# Reading the interface of a minibinder against an ASCH domain protein

The target, an ASCH domain-containing protein from Uabimicrobium amorphum: MENPMSELKGKNLEYWQHYCREKNVAEDTYVEAGMAGNSEITDGLLHLYLQGKKTAGSGLVQDYKQSGDPLPKIGNHWIILDAQQNPRCIVKTIAVEFHLFKDIPLRIAIAEGEGDSSLEYWRKGHRIFFSAFLADLGIDDLDEAEIVTEFFELVWK

The starting binder, 86 residues long: MTSEEIFEKLMNAPIEEIREILKKMSKNELKDLLYFMLEKKENRSDIQKELIEEKNEIGELQKLAIGFILYMQMRKLGLRPRYPII

Modelled complex:
Amino acid sequence: MENPMSELKGKNLEYWQHYCREKNVAEDTYVEAGMAGNSEITDGLLHLYLQGKKTAGSGLVQDYKQSGDPLPKIGNHWIILDAQQNPRCIVKTIAVEFHLFKDIPLRIAIAEGEGDSSLEYWRKGHRIFFSAFLADLGIDDLDEAEIVTEFFELVWK
Amino acid sequence: MTSEEIFEKLMNAPIEEIREILKKMSKNELKDLLYFMLEKKENRSDIQKELIEEKNEIGELQKLAIGFILYMQMRKLGLRPRYPII
């Protein structure tokens, strides 16, 4: 996969251009292409987006800072790829929120739509996922780490 | 092989080789590897240890290890994992 944070090309560019033409969206709107999760779970996560069960995603603010990626912004678009790297849908960021990990509200767990949508499931899963990266990100205490949550609208299939 | 040696091999392997290496490991070896990956990060919490100890089946431990390795490989390539919880 080329650096998906900077440029579209090939079938992803064609998919983006078709959407932009059909929906009268400026082609220079910020867009990234990429799979959700990793290759082993990406199709399951994609299915949740396609069904409308998953309408949010959360990450560590320090991850964006360290990678040099821009923080999420309303109006940004994401082309979600399947495990074979084919474009399958486009979601648009419609809201962005910041919370300390310990303060994540239940409504975010519900919007993320994973497992039983409980806050306990959300916290357990995110503790597992983030724990492998905390030292590399300079995070001493996950509970006090700043989380950015994007809320998405499915705009194209 | 020590957990460190296994980890370095896994970080340089394609997914098929990762599966084969992990398939040969005992439950205790998988837990040691998982603790190594968390301990290497220095900020491991007792909650994270409890999550590993809750895994009583070798398949669950293998899935957890695969996920950690894949996400670490992505970061090594400069890719930020995107909203990755099952």
């Amino acid at each position: 996969m080329e650096n998906p944070m900077s440029e579209l090309k090939g079938k992803n560019l064609e998919y983006w251009q078709h959407y932009c033409r059909e929906k009268n969206v400026a082609e220079d709107t910020y867009v990234e292409a990429g799979m959700a999760g990793n290759s082993e779970i990406t199709d399951g996560l994609l299915h949740l987006y396609l069904q409308g069960k998953k309408t949010a995603g959360s990450g560590l603010v320090q991850d964006y800072k360290q990678s040099g990626d821009p923080l999420p912004k309303i109006g940004n678009h994401w082309i979600i790829l399947d495990a074979q790297q084919n474009p399958r849908c486009i979601v648009k960021t419609i809201a962005v929120e910041f919370h300390l990990f310990k303060d994540i509200p239940l409504r975010i767990a519900i919007a993320e739509g994973e497992g039983d949508s409980s806050l306990e499931y959300w916290r357990k899963g995110h503790r597992i996922f983030f724990s492998a990266f905390l030292a590399d990100l300079g995070i001493d205490d996950l509970d006090e780490a700043e989380i950015v949550t994007e809320f998405f609208e499915l705009v194209w299939k | 092989m020590t957990s460190e040696e296994i980890f370095e091999k896994l970080m340089n392997a394609p997914i098929e080789e990762i599966r084969e290496i992990l398939k040969k490991m005992s439950k205790n070896e998988l837990k040691d590897l998982l603790y190594f990956m968390l301990e290497k990060k220095e900020n491991r919490s007792d909650i994270q240890k409890e999550l590993i100890e809750e895994k009583n089946e070798i398949g669950e431990l293998q899935k957890l290890a695969i996920g950690f390795i894949l996400y670490m490989q992505m970061r090594k390539l400069g890719l930020r994992p995107r909203y990755p919880i099952i």

Binder helices 4 and 5 meet a helical stretch of the target from Lys124 to Phe133, and helix 5 also touches the target's Gly37–Glu40 loop. The binder's tail, residues 80–86, reaches the target's strands around Trp78 and Glu150.

Nothing here comes from measurement: all structures and effects are predicted. Each step mutates the template, the best design so far, which is replaced only when a variant does better.

## Step 1

What would you anticipate from p.Arg80Val?

Essentially no change in predicted binding, so the template stays. Arg80 forms a salt bridge with target Asp69 and a hydrogen bond with target Tyr64. Valine holds no lasting contact, and the binder sits differently, so this says little about the worth of those bonds in the original arrangement.

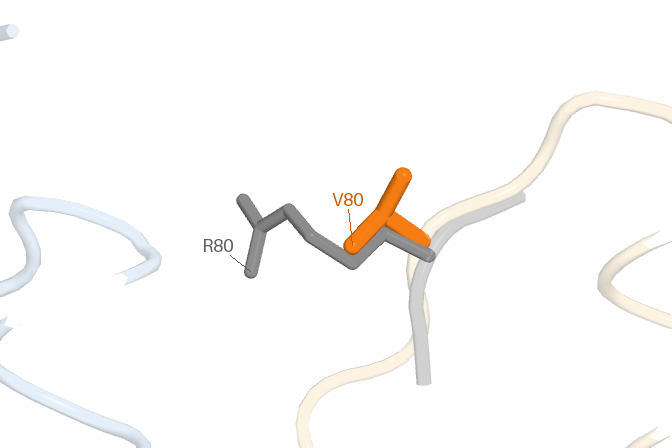
p.Arg80Val, with the old binder overlaid on the new pose (old side chain gray, new orange); target residues, blue in close-ups, are too distant to appear. The close-ups each come from a single predicted structure, whose polar contacts are dashed; some don't hold up in repeat predictions, and the text doesn't count them.

## Step 2

How do p.Gln48Leu, p.Tyr71Phe, p.Tyr83Phe and p.Pro84Ala affect the bound state?

It is predicted to be greatly destabilised, with no reliable placement of the binder. Phenylalanine lacks the hydroxyl with which Tyr71 can hydrogen-bond to target Asn38, and Tyr83 to target Tyr64 and Glu150. Gln48 and Pro84, against target Ser131 and Phe129, change too, so no single loss can be blamed.

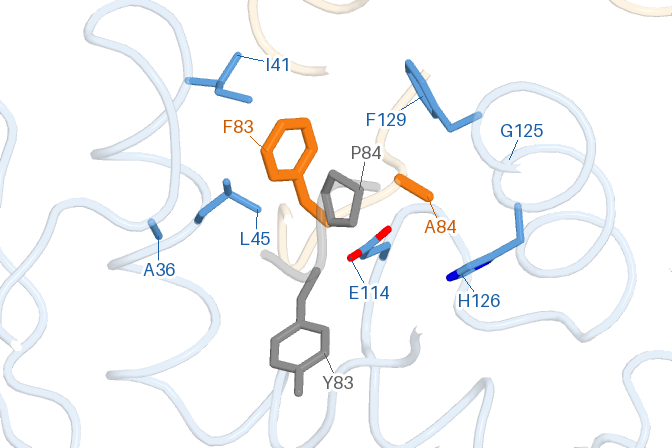
p.Tyr83Phe and p.Pro84Ala near target Ile41, Leu45, His126 and Phe129.

## Step 3

Would a variant with p.Ile85Glu and p.Ile86Thr be preferred over the template?

No, the template is predicted to bind better. Glu85 gives up isoleucine's contacts with target His126 and Phe129 and lies near target Glu114, a like charge. Thr86 loses target Ile41 and the backbone hydrogen bonds to target Glu114 and Tyr121. The binder shifts, suggesting that this surface prefers a nonpolar tip on the tail.

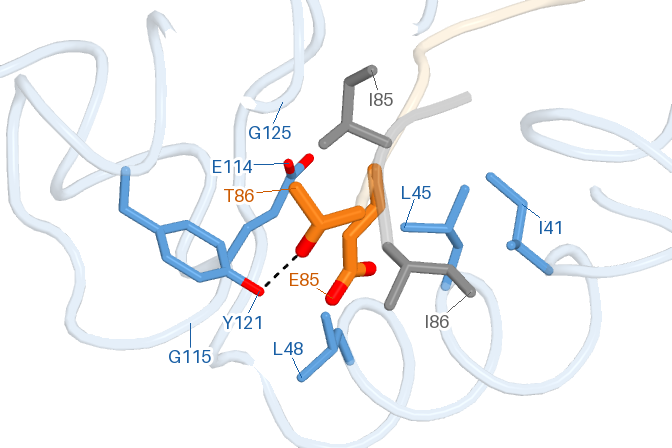
p.Ile85Glu and p.Ile86Thr near target Ile41, Leu45, Glu114 and Tyr121.

## Step 4

Could you say whether p.Ile85Lys is favourable?

It is predicted to be unfavourable. The binder adopts another pose, with Lys85 leaving target His126 and Phe129 for Trp78, Phe152 and a salt bridge with Glu150. Both charges have now displaced position 85, consistent with its original site suiting a hydrophobic side chain.

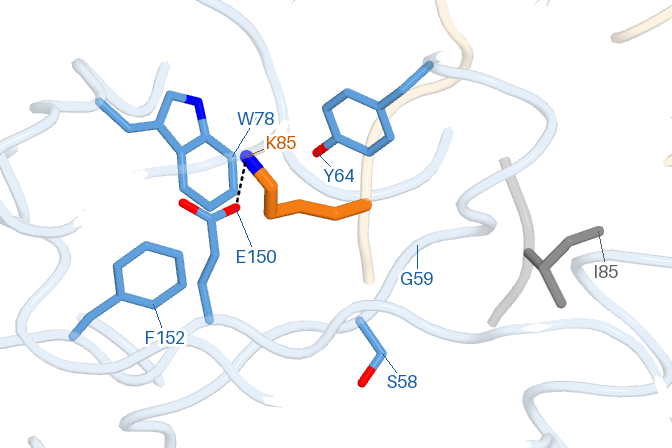
p.Ile85Lys near target Trp78, Glu150 and Phe152, with the old binder overlaid on the new pose.

## Step 5

If you tried p.Leu38Val and p.Arg82Ser, what would you expect?

A steep predicted decline, leaving the binder's position uncertain. Leu38, in helix 3, only grazes target Ser131, whereas Arg82 pairs with target Glu32 and rests against target Trp78. Serine has neither the reach nor the charge, making it the likelier cause, though it is not tested alone.

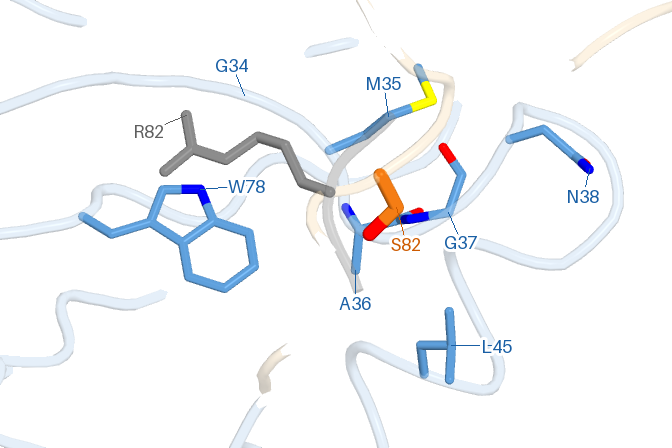
p.Arg82Ser, overlaid on the earlier pose, near target Gly37, Asn38 and Trp78.

## Step 6

How would you characterise the impact of p.Glu42Asp, p.Asn43Tyr, p.Leu64Gln and p.Arg75Gln?

The modelled complex is severely destabilised and has no dependable geometry. In the template, Glu42 and Leu64 make marginal contact, Asn43 hydrogen-bonds to the backbone of target Ile139, and Arg75 pairs with target Asp63. Glutamine cannot keep that salt bridge, but the four effects cannot be separated.

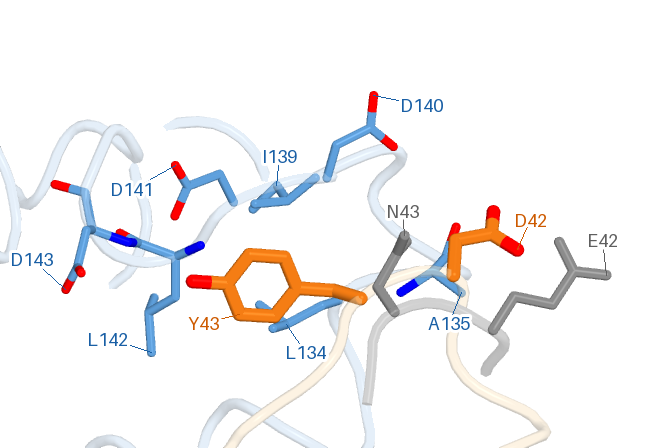
p.Asn43Tyr and p.Glu42Asp, overlaid on the earlier pose, near target Ala135, Ile139 and Asp140.

## Step 7

Would p.Gln48Asp be preferred for engaging the target?

No, the template is predicted to bind far better, and the variant finds no convincing placement. Gln48, in helix 4, lies against target Ser131. Aspartate is shorter, charged and unable to donate a side-chain hydrogen bond, so the spot may need a longer, neutral, polar group.

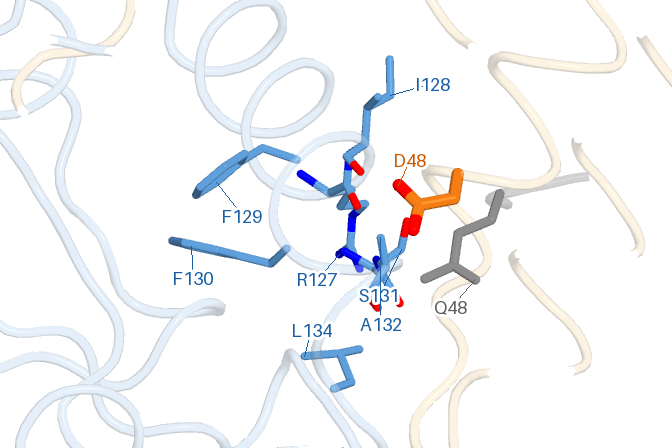
p.Gln48Asp, overlaid on the earlier pose, near target Arg127, Ile128 and Ser131.

## Step 8

Is p.Phe68Leu a favourable change?

Yes, it is predicted to be, and it enters the template. On helix 5, Phe68 presses against target Ile128 and Ala132, which leucine only brushes. Binder Leu64 now meets target Ile128, and target Phe129 trades binder Ile85 for Ile86. The smaller side chain may let the helices settle together more comfortably.

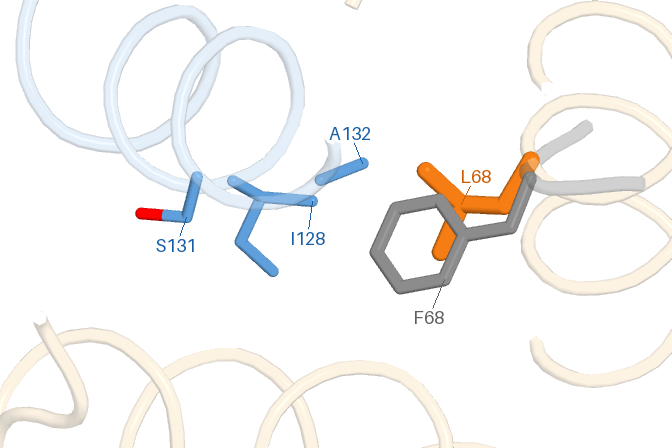
p.Phe68Leu beside target Ile128, Ser131 and Ala132.

## Step 9

What outcome would you anticipate from p.Glu54Lys, p.Ile66Lys, p.Leu70Val and p.Pro84Phe?

A large predicted decline, without a trustworthy pose. Lys54 puts a positive charge where glutamate pairs with target Lys124. Ile66 and Leu70 are contacts for target Glu40, and phenylalanine adds bulk where Pro84 meets target Phe129. Any of these could contribute.

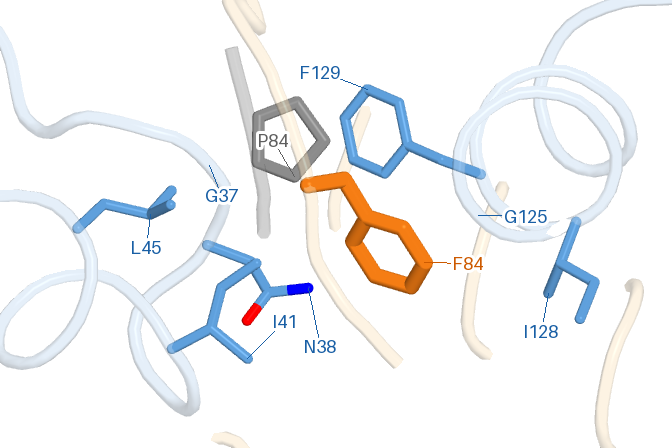
p.Pro84Phe near target Ile41, Ile128 and Phe129.

## Step 10

What do p.Glu54Met, p.Leu64Tyr, p.Tyr71His and p.Arg75Ser do to the bound state?

They are predicted to destabilise it greatly, leaving its arrangement unresolved. The partners for salt bridges with target Lys124 and Asp63 disappear, and a larger residue faces target Ile128. Histidine may also be too short to span target Asn38, Phe129 and Phe133 as Tyr71 does. Their individual shares are unknown.

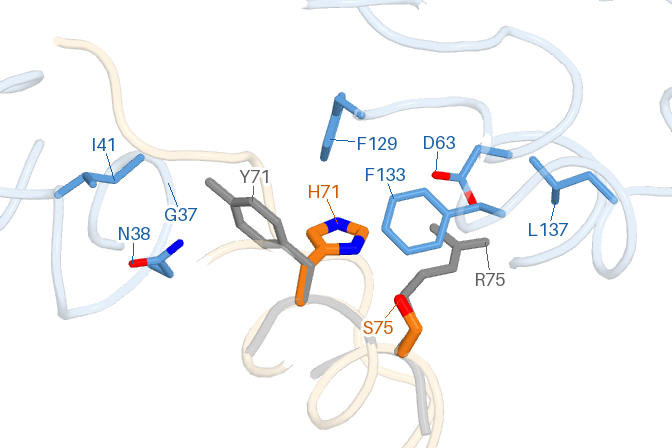
p.Tyr71His and p.Arg75Ser, overlaid on the earlier pose, near target Asn38, Asp63, Phe129 and Phe133.

## Step 11

Would you choose p.Glu39Asn, p.Ser45Asp, p.Ile47Glu and p.Tyr83Asp over the template?

Yes, this variant is predicted to bind far better and becomes the template. Asp45, replacing a serine with no lasting contact, hydrogen-bonds to target Ser131. Both it and Glu47 form salt bridges with target Arg127, which Ile47 merely touches. Binder Gln48 gains a hydrogen bond to the backbone of target Ile128, while Glu54 loses target Lys124.

Position 83 leaves target Trp78, Glu150 and Phe152 to pair with target Lys54 and hydrogen-bond to target Tyr49, despite the nearby target acids Glu112 and Glu114. Position 39 stays off the interface. Charge matching plausibly explains the gain, but the credit belongs to the set.

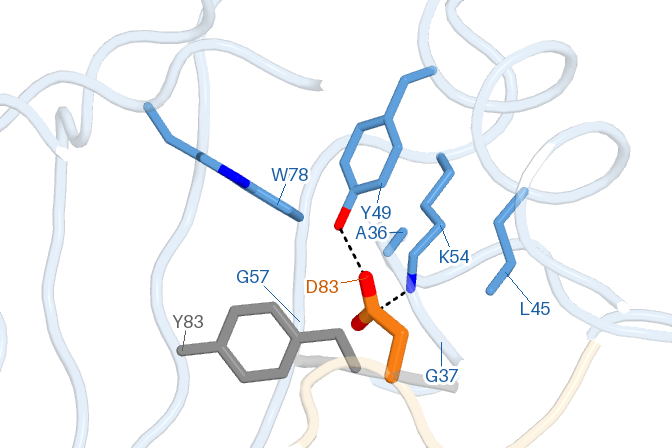
p.Tyr83Asp near target Leu45, Tyr49, Lys54 and Trp78.

## Step 12

Are p.Glu54Met and p.Tyr71Leu favourable together?

No, they are predicted to be very unfavourable. Leu71 retains target Phe129 and Phe133 but loses target Gly37 and the hydrogen bond to target Asn38. Binder Lys41 and Asp45 also lose their salt bridges. Since Glu54 has no lasting contact in this template, suspicion falls mainly on losing the tyrosine.

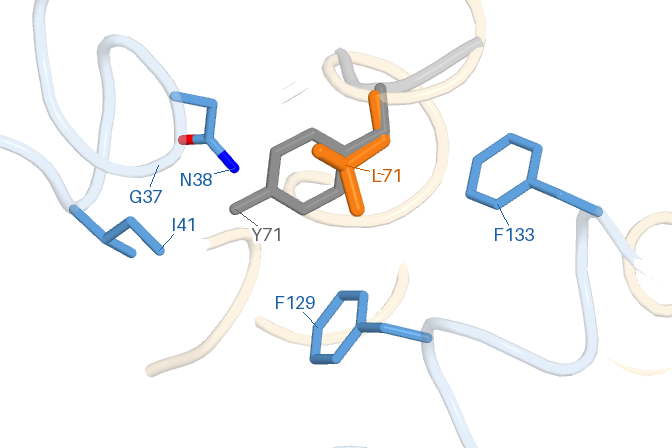
p.Tyr71Leu near target Gly37, Asn38, Phe129 and Phe133.

## Step 13

What would you expect from p.Gln48Glu, p.Leu51Ile, p.Leu79Met and p.Arg82Glu?

A sharp predicted decline, with no credible placement. Glu82 reverses a charge that pairs with target Glu32 and Glu150, and Glu48 lacks the amide that can donate to target Ile128's backbone. The changes at Leu51 and Leu79, against target Ile128 and Met1, are milder chemically but cannot be excluded.

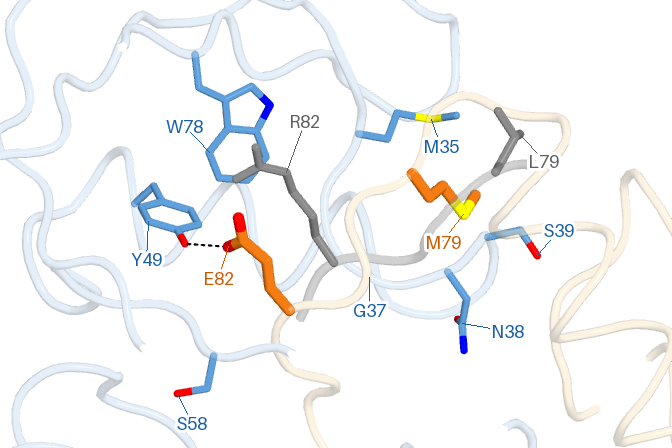
p.Arg82Glu and p.Leu79Met near target Gly37, Asn38 and Trp78.

## Step 14

How do p.Asn43Asp and p.Leu79Ser affect the complex?

It is predicted to be destabilised. Position 43 loses its faint contact with target Ser131, and position 79 loses target Met1. Binder Asp45 also lets go of target Ser131, though Gln48 now hydrogen-bonds to it and Glu54 regains target Lys124. These exchanges do not clearly explain the result.

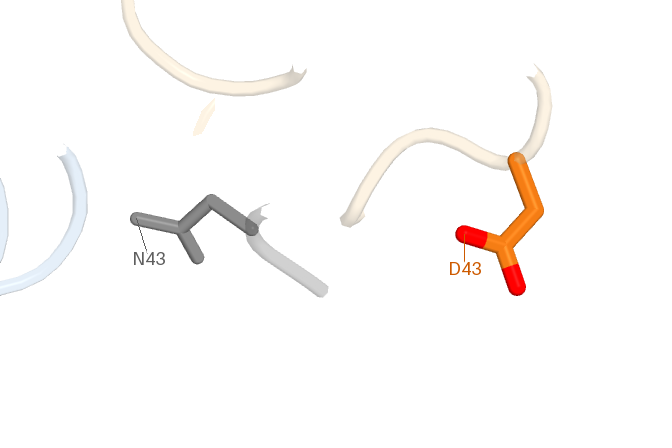
p.Asn43Asp, with the old binder overlaid on the new pose and no target residue close enough to draw.

## Step 15

Would p.Leu64Trp be preferred over the template?

No, the template is predicted to bind better. Leu64 sits against target Ile128 and Phe129, whereas tryptophan exchanges Phe129 for target Lys124. Binder Gln48 loses its hydrogen bond to target Ile128, and Asp45 loses some contact, suggesting that the large ring disturbs the neighbouring fit.

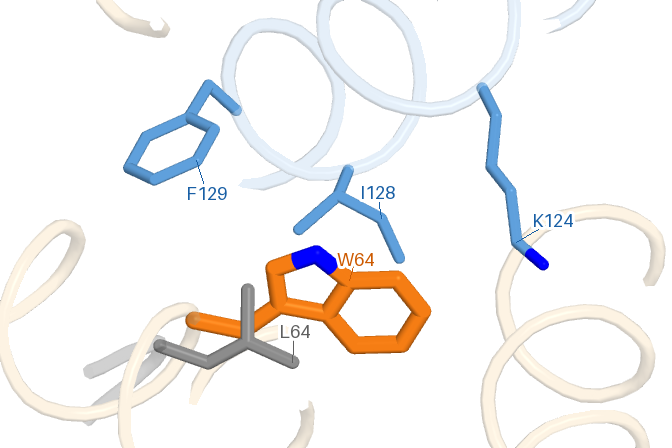
p.Leu64Trp beside target Lys124, Ile128 and Phe129.

## Step 16

Could you say whether p.Asp83Ala is favourable?

It is predicted to be strongly unfavourable. Alanine cannot bond with target Lys54 or Tyr49 and instead touches target Phe129. The binder shifts, and Asp45 loses target Ser131. This single mutation suggests that Asp83 anchors the tail, with its bonds outweighing repulsion from the nearby glutamates.

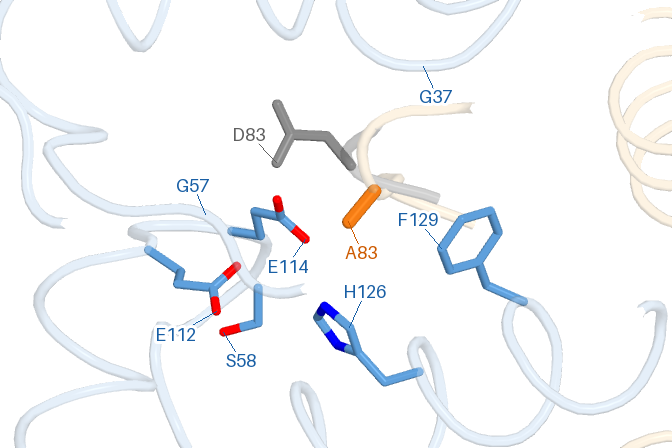
p.Asp83Ala near target Glu112, Glu114, His126 and Phe129.

## Step 17

If you tried p.Tyr35Phe and p.Asn43Ser, what would you anticipate?

A predicted improvement, and both enter the template. Position 35, in helix 3, has no lasting target contact before or after, and Ser43 skims target Ser131 just as asparagine does. The contacts do not explain the gain.

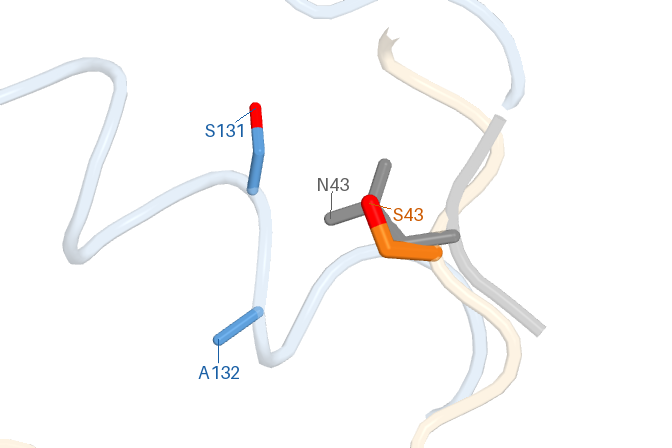
p.Asn43Ser near target Ser131 and Ala132.

## The resulting design

The best design carries the mutations from steps 8, 11 and 17. It is predicted to bind far better than the starting binder, with a confidently modelled interface.

Its sequence: MTSEEIFEKLMNAPIEEIREILKKMSKNELKDLLFFMLNKKESRDDEQKELIEEKNEIGELQKLAIGLILYMQMRKLGLRPRDPII

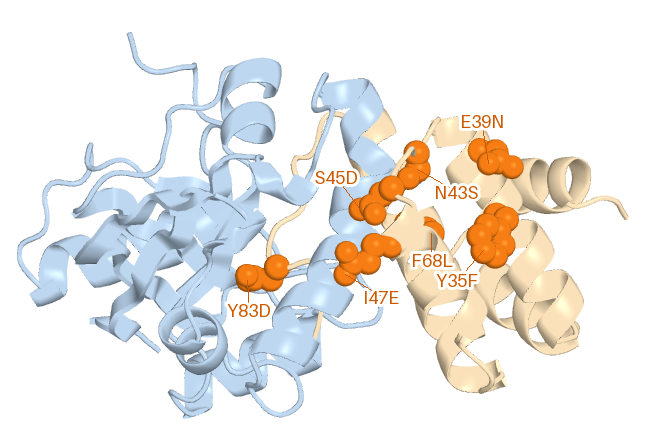
The final complex, with the target pale blue, the binder pale orange and side chains that differ from the start as orange spheres.

## What this target wants

The predictions favor moderately sized hydrophobic side chains against target Ile128 and Phe129: leucine at binder positions 64 and 68, and isoleucine at 85. Binder Tyr71 appears to supply both a ring for target Phe129 and Phe133 and a hydrogen bond to target Asn38, although it is never changed alone.

Around this core, they favor matched polar partners. Binder Asp83 engages target Lys54 and Tyr49, and neutral Gln48 bonds to target Ile128's backbone. With support only from grouped mutations, acids at binder positions 45 and 47 suit target Arg127, Arg82 suits target Glu32 and Glu150, and Arg75 suits target Asp63.

The predictions argue against an acid at binder position 48, tryptophan at 64, alanine at 83 and either charge at 85.